# A Minibinder Against a Tryptophan-Bearing Strand of Thioredoxin

## The site and the starting design

A tryptophan stands out on the surface strand targeted here: a broad, mostly nonpolar side chain that can also hydrogen-bond through its ring nitrogen. The target is thioredoxin from Cytophagales, a member of a family of small redox proteins that reduce disulfide bonds. The binder is a minibinder of 94 residues.

Target sequence: MPSEKNEGTSEVPAGMSQDEFQKLIASTQPVLIDFFAPWCAPCKQMAPTLEKLTKEYAGKATIKTINYDDNKALARSLQVDEIPVFLLYKNGMLLWRGMGLMPEKEFREVIDGAL

Starting binder sequence: EEEEELERELVEEMRRIAEAKDLRFSVSDRRRRRRRSGAEYRYITFYLERPDGEPYFQIFVATRVDNSRRERIRYRKALLDALSFVKLIAEMLD

Computed backbone of the complex, before any changes:
């Protein structure tokens, strides 16, 4: 029986497939993965910073926010058991993993170091 | 104390796993106090490097330094997560 999660609208986004994830992280530019959920207070606290950095790094790096509750299989495969967790990829290679309330300076340093 | 001892044990295990795969392992441990709240934060980076010094992987943990049970539990979980992830990436080298 097909899942309601496969309806393909903004209200019920299916989780990102492994193929979609692999294509995303294969970028030759840095990709910062941000696992987010609305119930996560530290995630919401960092959201303005991540929004600012997304604009600042446009064309040089991608910041991709992934809904944790909609992507539990992907999260499990990356050993994301609690949020916030951040992963930095480049050319399909995981370079950095961060956990906790991240200072803006650390995001900048890790992205800049991968440019 | 007991939490400090556990921290050392987990970090040493990470080092053993990394070095067994011919990776260099080092730790950066920094503390910062926020001026307005007085809250102290601890920023820990575990560096895994290839033998030639080229970066391979880094794990960053940010935690609040206080005696609250909640923050101690979060920190312990973060260290266990870091250890589990070192084991995972070491297995990927096989």
């Amino acid at each position: 029986m097909p899942s309601e999660k496969n309806e393909g609208t903004s209200e019920v986004p299916a989780g990102m497939s492994q193929d979609e994830f692999q294509k995303l992280i294969a970028s030759t530019q840095p990709v910062l993965i941000d696992f987010f959920a609305p119930w996560c207070a530290p995630c919401k606290q960092m959201a303005p910073t991540l929004e600012k950095l997304t604009k600042e790094y446009a064309g040089k790096a991608t910041i991709k926010t992934i809904n944790y509750d909609d992507n539990k299989a992907l999260a499990r495969s990356l050993q994301v058991d609690e949020i916030p967790v951040f992963l930095l990829y480049k050319n399909g290679m995981l370079l950095w993993r961060g956990m906790g309330l991240m200072p803006e300076k650390e995001f900048r340093e890790v992205i800049d170091g991968a440019l | 104390e007991e939490e400090e001892e556990l921290e050392r044990e987990l970090v040493e295990e990470m080092r053993r796993i990394a070095e067994a795969k011919d990776l260099r392992f080092s730790v950066s441990d920094r503390r910062r106090r926020r001026r307005r709240s007085g809250a102290e934060y601890r920023y820990i980076t575990f560096y895994l490097e290839r033998p030639d010094g080229e970066p391979y992987f880094q794990i960053f943990v940010a935690t609040r330094v206080d005696n609250s049970r909640r923050e101690r539990i979060r920190y312990r979980k973060a260290l266990l997560d870091a250890l589990s992830f070192v084991k995972l990436i070491a297995e990927m080298l096989d």

The tryptophan is target Trp96, within the strand Met93 to Met99. Around it lie the loop Gly100 to Pro103, a helix carrying Glu106, and a polar patch at Gln79 and Glu82. In the starting design, binder strand 3 runs along the target strand, with backbone hydrogen bonds from Gln58, Phe60 and Ala62. Binder Phe57 and Phe60 pack beside this pairing, Tyr41 and Tyr43 meet the loop, and helix 2 brings Asp81 and Phe85 to target Arg97.

Structures and outcomes alike are computed, not measured: each effect described below rests on an interface score from a structure prediction model. Each mutant is compared with the parent sequence, the best design so far.

## Phe85Gln

The Phe85Gln substitution in helix 2 brings a large predicted loss, and the parent sequence stands. Phe85 packs on target Gln79, Leu94 and Arg97; the mutant has no confidently predicted placement. Glutamine probably gives up nonpolar contact without supplying a charge to pair with Arg97.

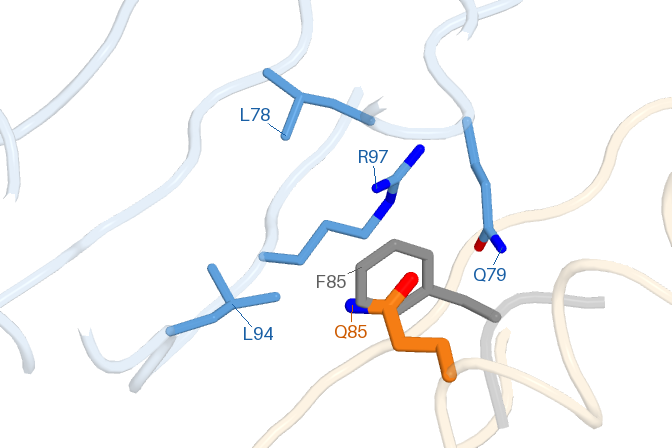
Phe85Gln with the old side chain in gray, the new one in orange, and target Leu78, Gln79, Leu94 and Arg97 in blue. Here and below, any dashes link polar atoms that lie close in one sampled model; the description keeps to bonds found in a majority of the models.

## Phe60Asp and Ala78Tyr

Combining Phe60Asp in strand 3 with Ala78Tyr in helix 2 gives a far poorer predicted binder, so neither is kept. Phe60 packs on target Trp96, Met102, Pro103 and Glu106, while Ala78 only grazes Met99. The mutant's interface is not confidently modelled. An aspartate near Glu106 plausibly adds repulsion, but the pair leaves each share unknown.

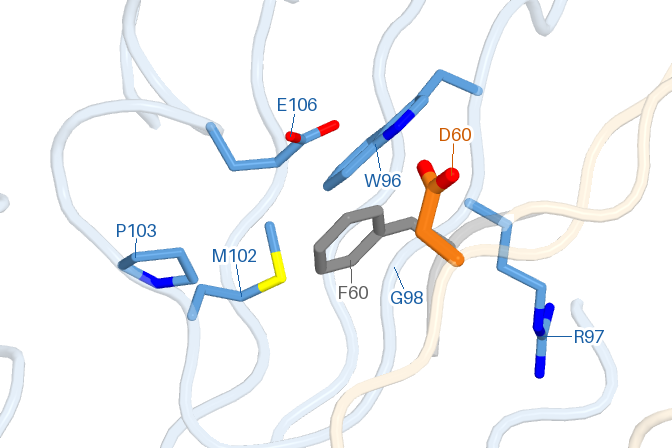
Phe60Asp laid onto the earlier design's pose, with target Trp96, Arg97, Gly98, Met102, Pro103 and Glu106.

## Gln58Tyr

Gln58Tyr, also in strand 3, falls far behind in the prediction and is dropped. The backbone of Gln58 hydrogen-bonds with target Leu95 and Arg97, a pairing no longer confidently predicted in the mutant. Tyrosine's extra bulk may disturb the close approach of the strands.

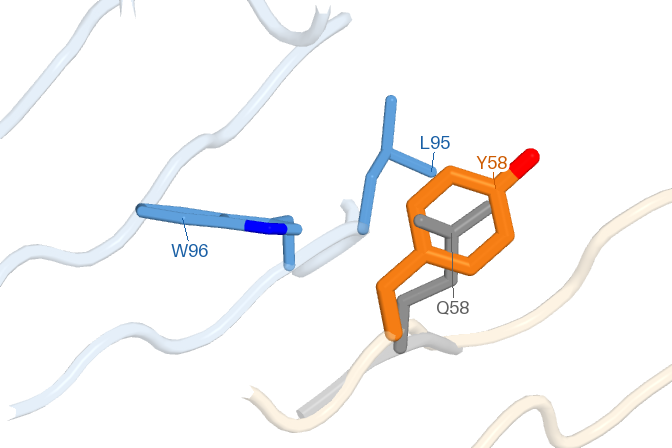
Gln58Tyr laid onto the earlier design's pose, beside target Leu95 and Trp96.

## Arg30Gly and Tyr43Phe

With Arg30Gly in strand 1 and Tyr43Phe in strand 2, the mutant is far inferior by the score, and the parent sequence is unchanged. Arg30 lies at the margin near target Glu106; Tyr43 packs on Pro103. Neither contact is confidently recovered. Phenylalanine keeps the aromatic ring, so the contacts do not explain so large a loss, nor do they separate the two substitutions.

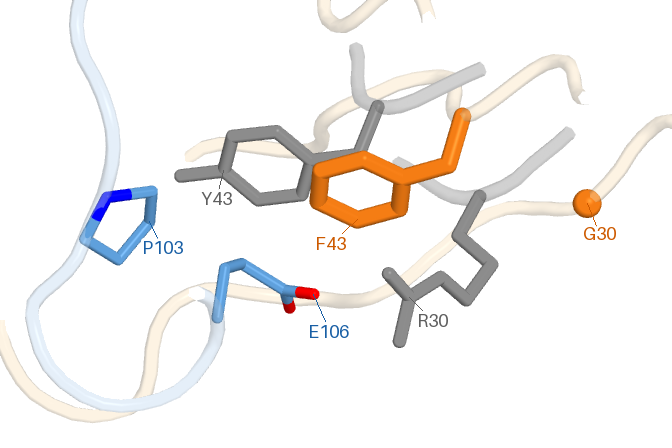
Tyr43Phe and Arg30Gly, shown with target Pro103 and Glu106.

## Arg34Asp and Ala62Ser

The Arg34Asp and Ala62Ser mutant shows a large predicted gain and becomes the parent sequence. Arg34, in strand 1, has no steady target contact; Asp34 comes near target Gln45. In strand 3, Ser62 keeps the backbone hydrogen bond with Met99, and its side chain adds one to the backbone of Leu101. Phe60 also gains packing on Gly98. The added serine bond may help, though the pair does not isolate it.

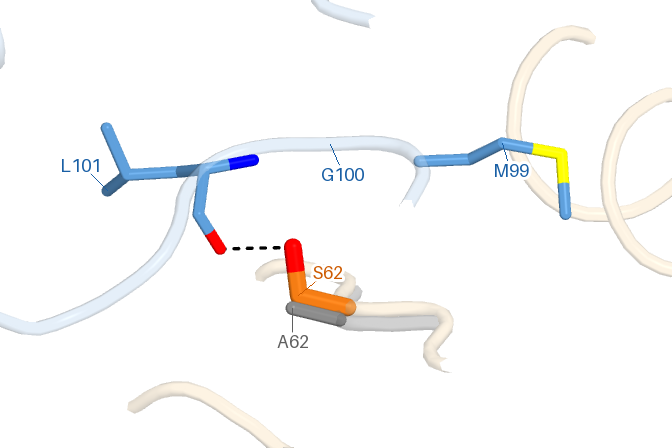
Ala62Ser beside target Met99, Gly100 and Leu101.

## Arg74Glu and Leu88Ala

Arg74Glu and Leu88Ala, both in helix 2, together produce a large predicted loss and are not carried forward. Arg74 sits near target Glu82, Met99 and Gly100, and Leu88 has slight contact with Gln79. The mutant has no confidently modelled interface. A glutamate facing Glu82 would be expected to repel it, but the loss of Leu88 may also matter.

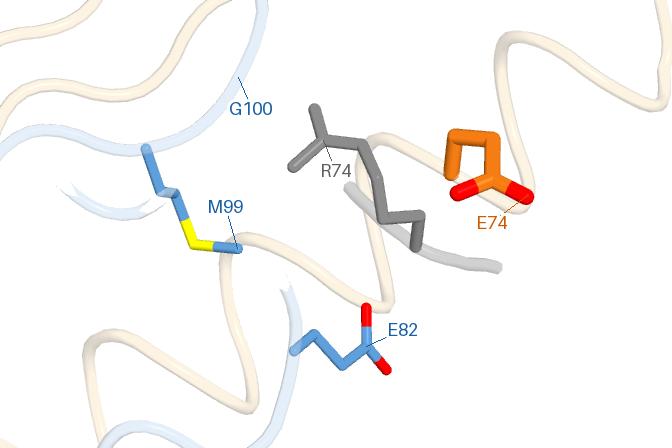
Arg74Glu with target Glu82, Met99 and Gly100.

## Tyr43Lys and Ala78Trp

Tyr43Lys paired with Ala78Trp comes out far behind in the prediction; the parent sequence remains. Tyr43 packs on target Pro103 and Ala78 lies close to Met99, but neither replacement is confidently placed. Lysine lacks a ring to lay against proline, a possible contributor that cannot be separated from the bulky tryptophan.

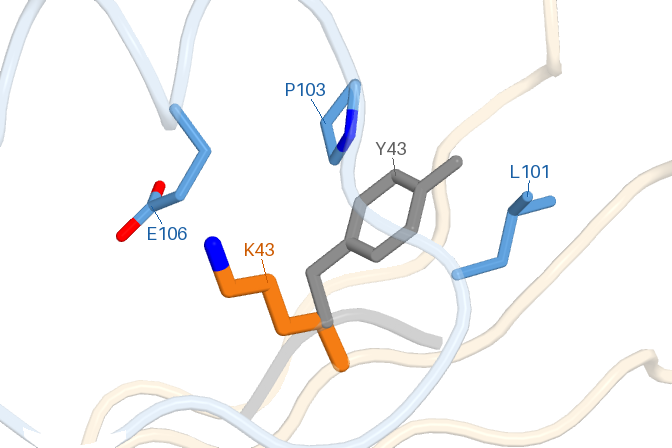
Tyr43Lys laid onto the earlier design's pose, near target Leu101, Pro103 and Glu106.

## Arg74Thr and Met92Ile

The mutant carrying Arg74Thr and Met92Ile, both in helix 2, is a far poorer predicted binder and is set aside. Thr74 loses Arg74's marginal contacts with target Glu82, Met99 and Gly100; residue 92 touches nothing steadily before or after. Elsewhere, salt bridges from Arg30 to Glu106 and from Asp81 to Arg97 disappear, while Phe60 exchanges Gly98 for Pro103. Lost charge pairing may contribute, but its link to either substitution is unclear.

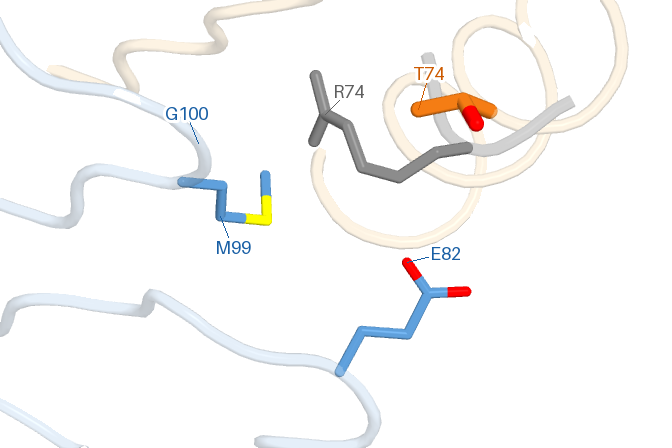
Arg74Thr beside target Glu82, Met99 and Gly100.

## Phe60Ser and Phe85Asp

Phe60Ser and Phe85Asp together yield a predicted gain, and this mutant is the new parent sequence. Ser60 retains packing on target Trp96 and Met102 and the backbone hydrogen bonds with Arg97 and Met99, while its side chain hydrogen-bonds to Trp96 and Glu106. Asp85 exchanges Phe85's contacts with Gln79 and Leu94 for a salt bridge with Arg97. These polar contacts plausibly repay the lost nonpolar surface, although the pair does not show which substitution matters more.

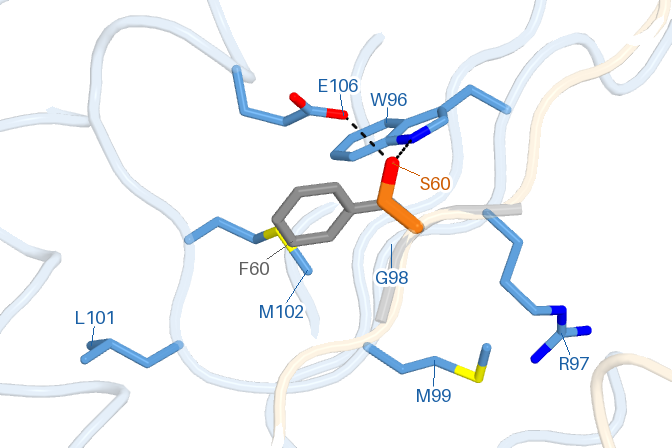
Phe60Ser with target Trp96, Arg97, Gly98, Met99, Leu101, Met102 and Glu106.

## Ile59Gln and Ser60Gln

In strand 3, Ile59Gln plus Ser60Gln causes a large predicted loss, leaving the parent sequence in place. Gln59 packs on target Arg97 and Met99, and Gln60 keeps its backbone bonds and a hydrogen bond to Glu106 but loses the one to Trp96. Asp34 also loses its bond to Gln45, and Pro55 its packing on Gly113. Glutamine's greater length may fit less well than serine, yet so much contact survives that the size of the loss is unexplained.

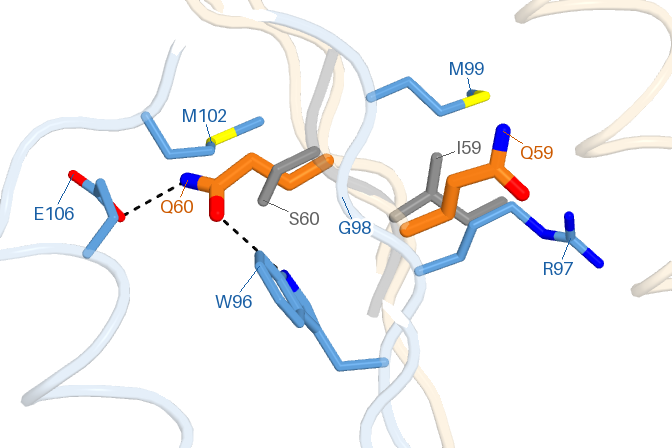
Ser60Gln and Ile59Gln with target Trp96, Arg97, Gly98, Met99, Met102 and Glu106.

## Asp81Ala

Asp81Ala in helix 2 is superior by the score and is carried forward as the parent sequence. In the previous parent, binder Asp81 packs on target Gln79 and hydrogen-bonds to the backbone of target Asp81, but the two aspartates place like charges close together. Ala81 keeps only light contact with target Gln79, Arg97 and Met99. Relief of this repulsion probably outweighs the lost hydrogen bond.

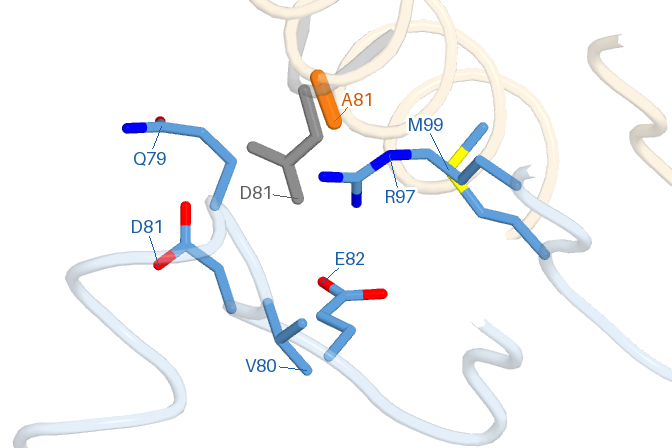
Asp81Ala in the binder, with target Gln79, Val80, Asp81, Glu82, Arg97 and Met99.

## Ala78Arg and Ala81Gln

The Ala78Arg and Ala81Gln mutant is level with the parent sequence in the prediction and does not replace it. Arg78 adds a salt bridge with target Glu82, and Gln81 a hydrogen bond to Gln79. However, Lys77 loses its own salt bridge with Glu82, and Ser84 its packing on Gln79. The new contacts seem largely to substitute for existing ones.

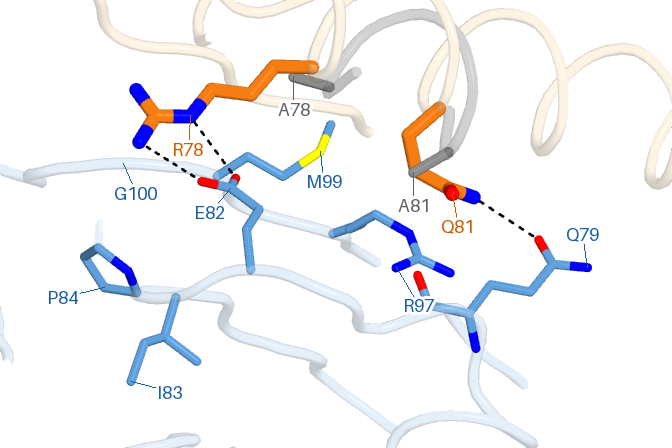
Ala81Gln and Ala78Arg with target Gln79, Glu82, Ile83, Pro84, Arg97, Met99 and Gly100.

## Thr45Val and Ala78Leu

Thr45Val in strand 2 with Ala78Leu in helix 2 leaves the predicted score essentially unchanged, and the parent sequence is kept. Val45 stays at the edge of target Glu106, as Thr45 does, and Leu78 still packs on Met99. Tyr43 gains contacts with Met102 and Glu106, without a predicted advantage. The larger side chain at 78 may add little to what alanine already provides.

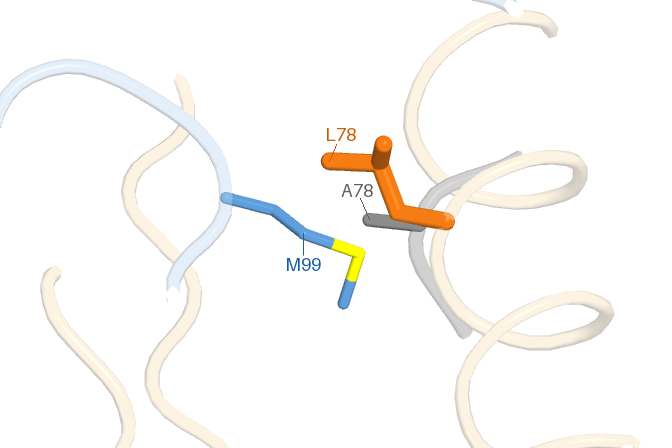
Ala78Leu against target Met99.

## Arg32Phe

Arg32Phe in strand 1 is a poorer predicted binder, so the substitution is rejected. Arg32 makes no steady target contact, whereas Phe32 packs on target Leu101 and Pro103. Arg30 even gains salt bridges with Glu106 and Glu109, while Asp85 loses packing on Leu94. The contacts do not explain the loss: more of them do not make a better score here.

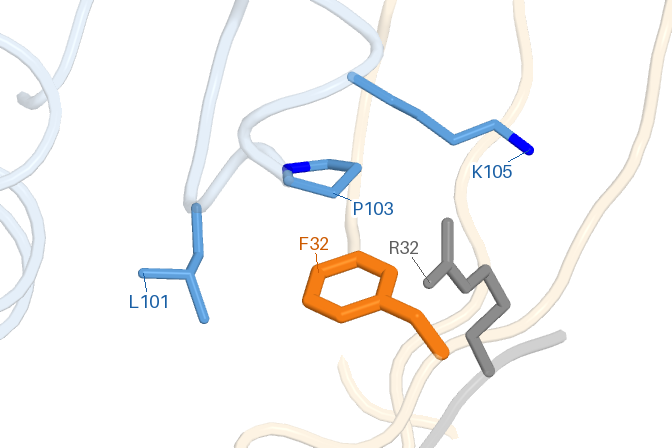
Arg32Phe with target Leu101, Pro103 and Lys105.

## Arg30Ser and Arg74Gln

Arg30Ser and Arg74Gln make no real difference to the predicted score, and the parent sequence stays. Residue 30 has no steady contact in either version. Gln74 remains near target Glu82 but leaves Gly100, on which Ser62 now packs. Both arginines lie at the margin, which may be why their joint replacement is tolerated.

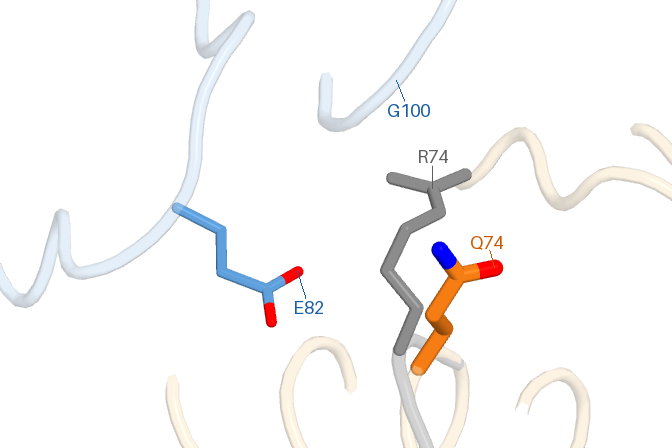
Arg74Gln near target Glu82 and Gly100.

## Gln58Ala and Asp85Met

Gln58Ala in strand 3 and Asp85Met in helix 2 jointly give a predicted loss, and neither enters the parent sequence. Ala58 preserves the backbone hydrogen bonds with target Leu95 and Arg97 but loses side-chain packing on Trp96. Met85 still packs on Arg97 but cannot form Asp85's salt bridge. That missing charge pair is a plausible cause, though the two substitutions are not separated in this mutant.

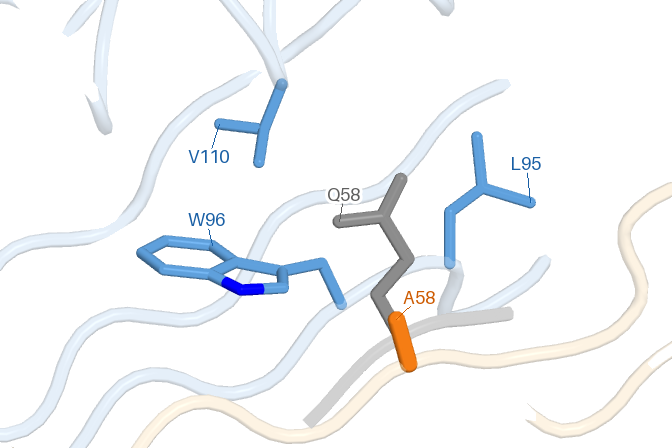
Gln58Ala, from the mutant that also carries Asp85Met, with target Leu95, Trp96 and Val110.

## Gln58Ala

Gln58Ala alone scores about the same as the parent sequence, which is retained. The backbone bonds with target Leu95 and Arg97 persist, and only the packing on Trp96 is lost. The side chain at 58 therefore appears dispensable in the prediction. This comparison shifts suspicion for the preceding loss towards Asp85Met, although an effect of the combination remains possible.

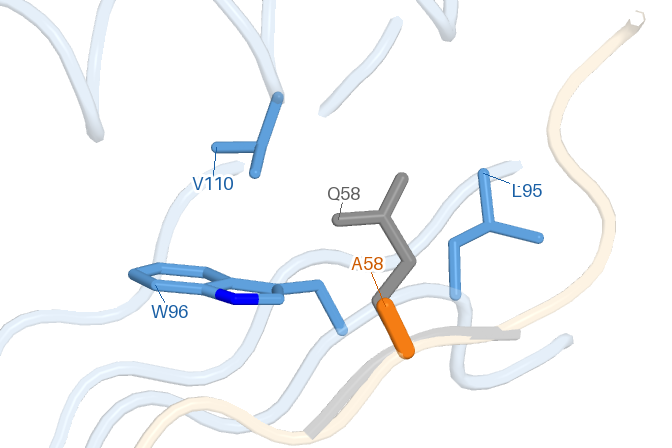
Gln58Ala as a single substitution, with target Leu95, Trp96 and Val110.

## The final design

The best design overall is the Asp81Ala mutant, which also carries Arg34Asp, Ala62Ser, Phe60Ser and Phe85Asp. It shows a large predicted gain over the starting sequence.

Final binder sequence: EEEEELERELVEEMRRIAEAKDLRFSVSDRRRRDRRSGAEYRYITFYLERPDGEPYFQISVSTRVDNSRRERIRYRKALLAALSDVKLIAEMLD

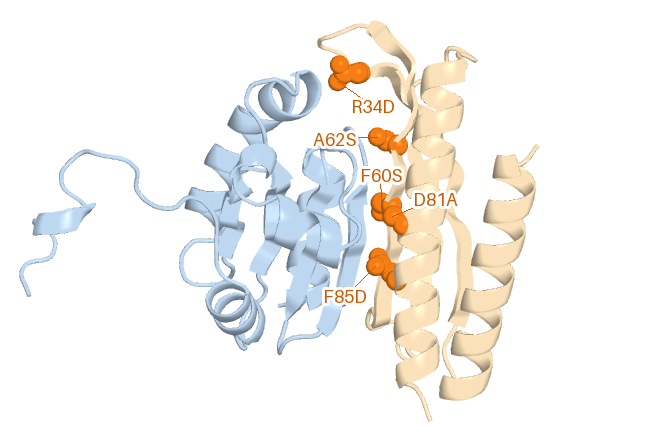
The whole final complex, with the target in pale blue, the binder in pale orange, and side chains that differ from the start as orange spheres.

## What this target wants from a binder

The predictions favor a binder strand that pairs with target Leu95, Arg97 and Met99 through the backbones of residues 58, 60 and 62. At 58, alanine serves about as well as glutamine, while tyrosine is strongly disfavored. At 60, a small polar serine suits Trp96 and Glu106; aspartate and glutamine both accompany large losses, though always beside a second substitution. Serine at 62 can reach the backbone of Leu101, but its benefit is not isolated from that of Asp34.

On the helix, an acidic residue at 85 suits Arg97, while an acidic residue at 81 is better avoided, being close to target Asp81. Position 78 tolerates alanine, leucine or arginine near Met99. Tyr43 is best left against Pro103, since both mutants altering it score far worse, each with another change. Near Glu82, glutamine at 74 appears tolerable, whereas glutamate is a risk. Finally, added contact is no guarantee: Phe32 gains packing on the loop and still falls behind in the prediction.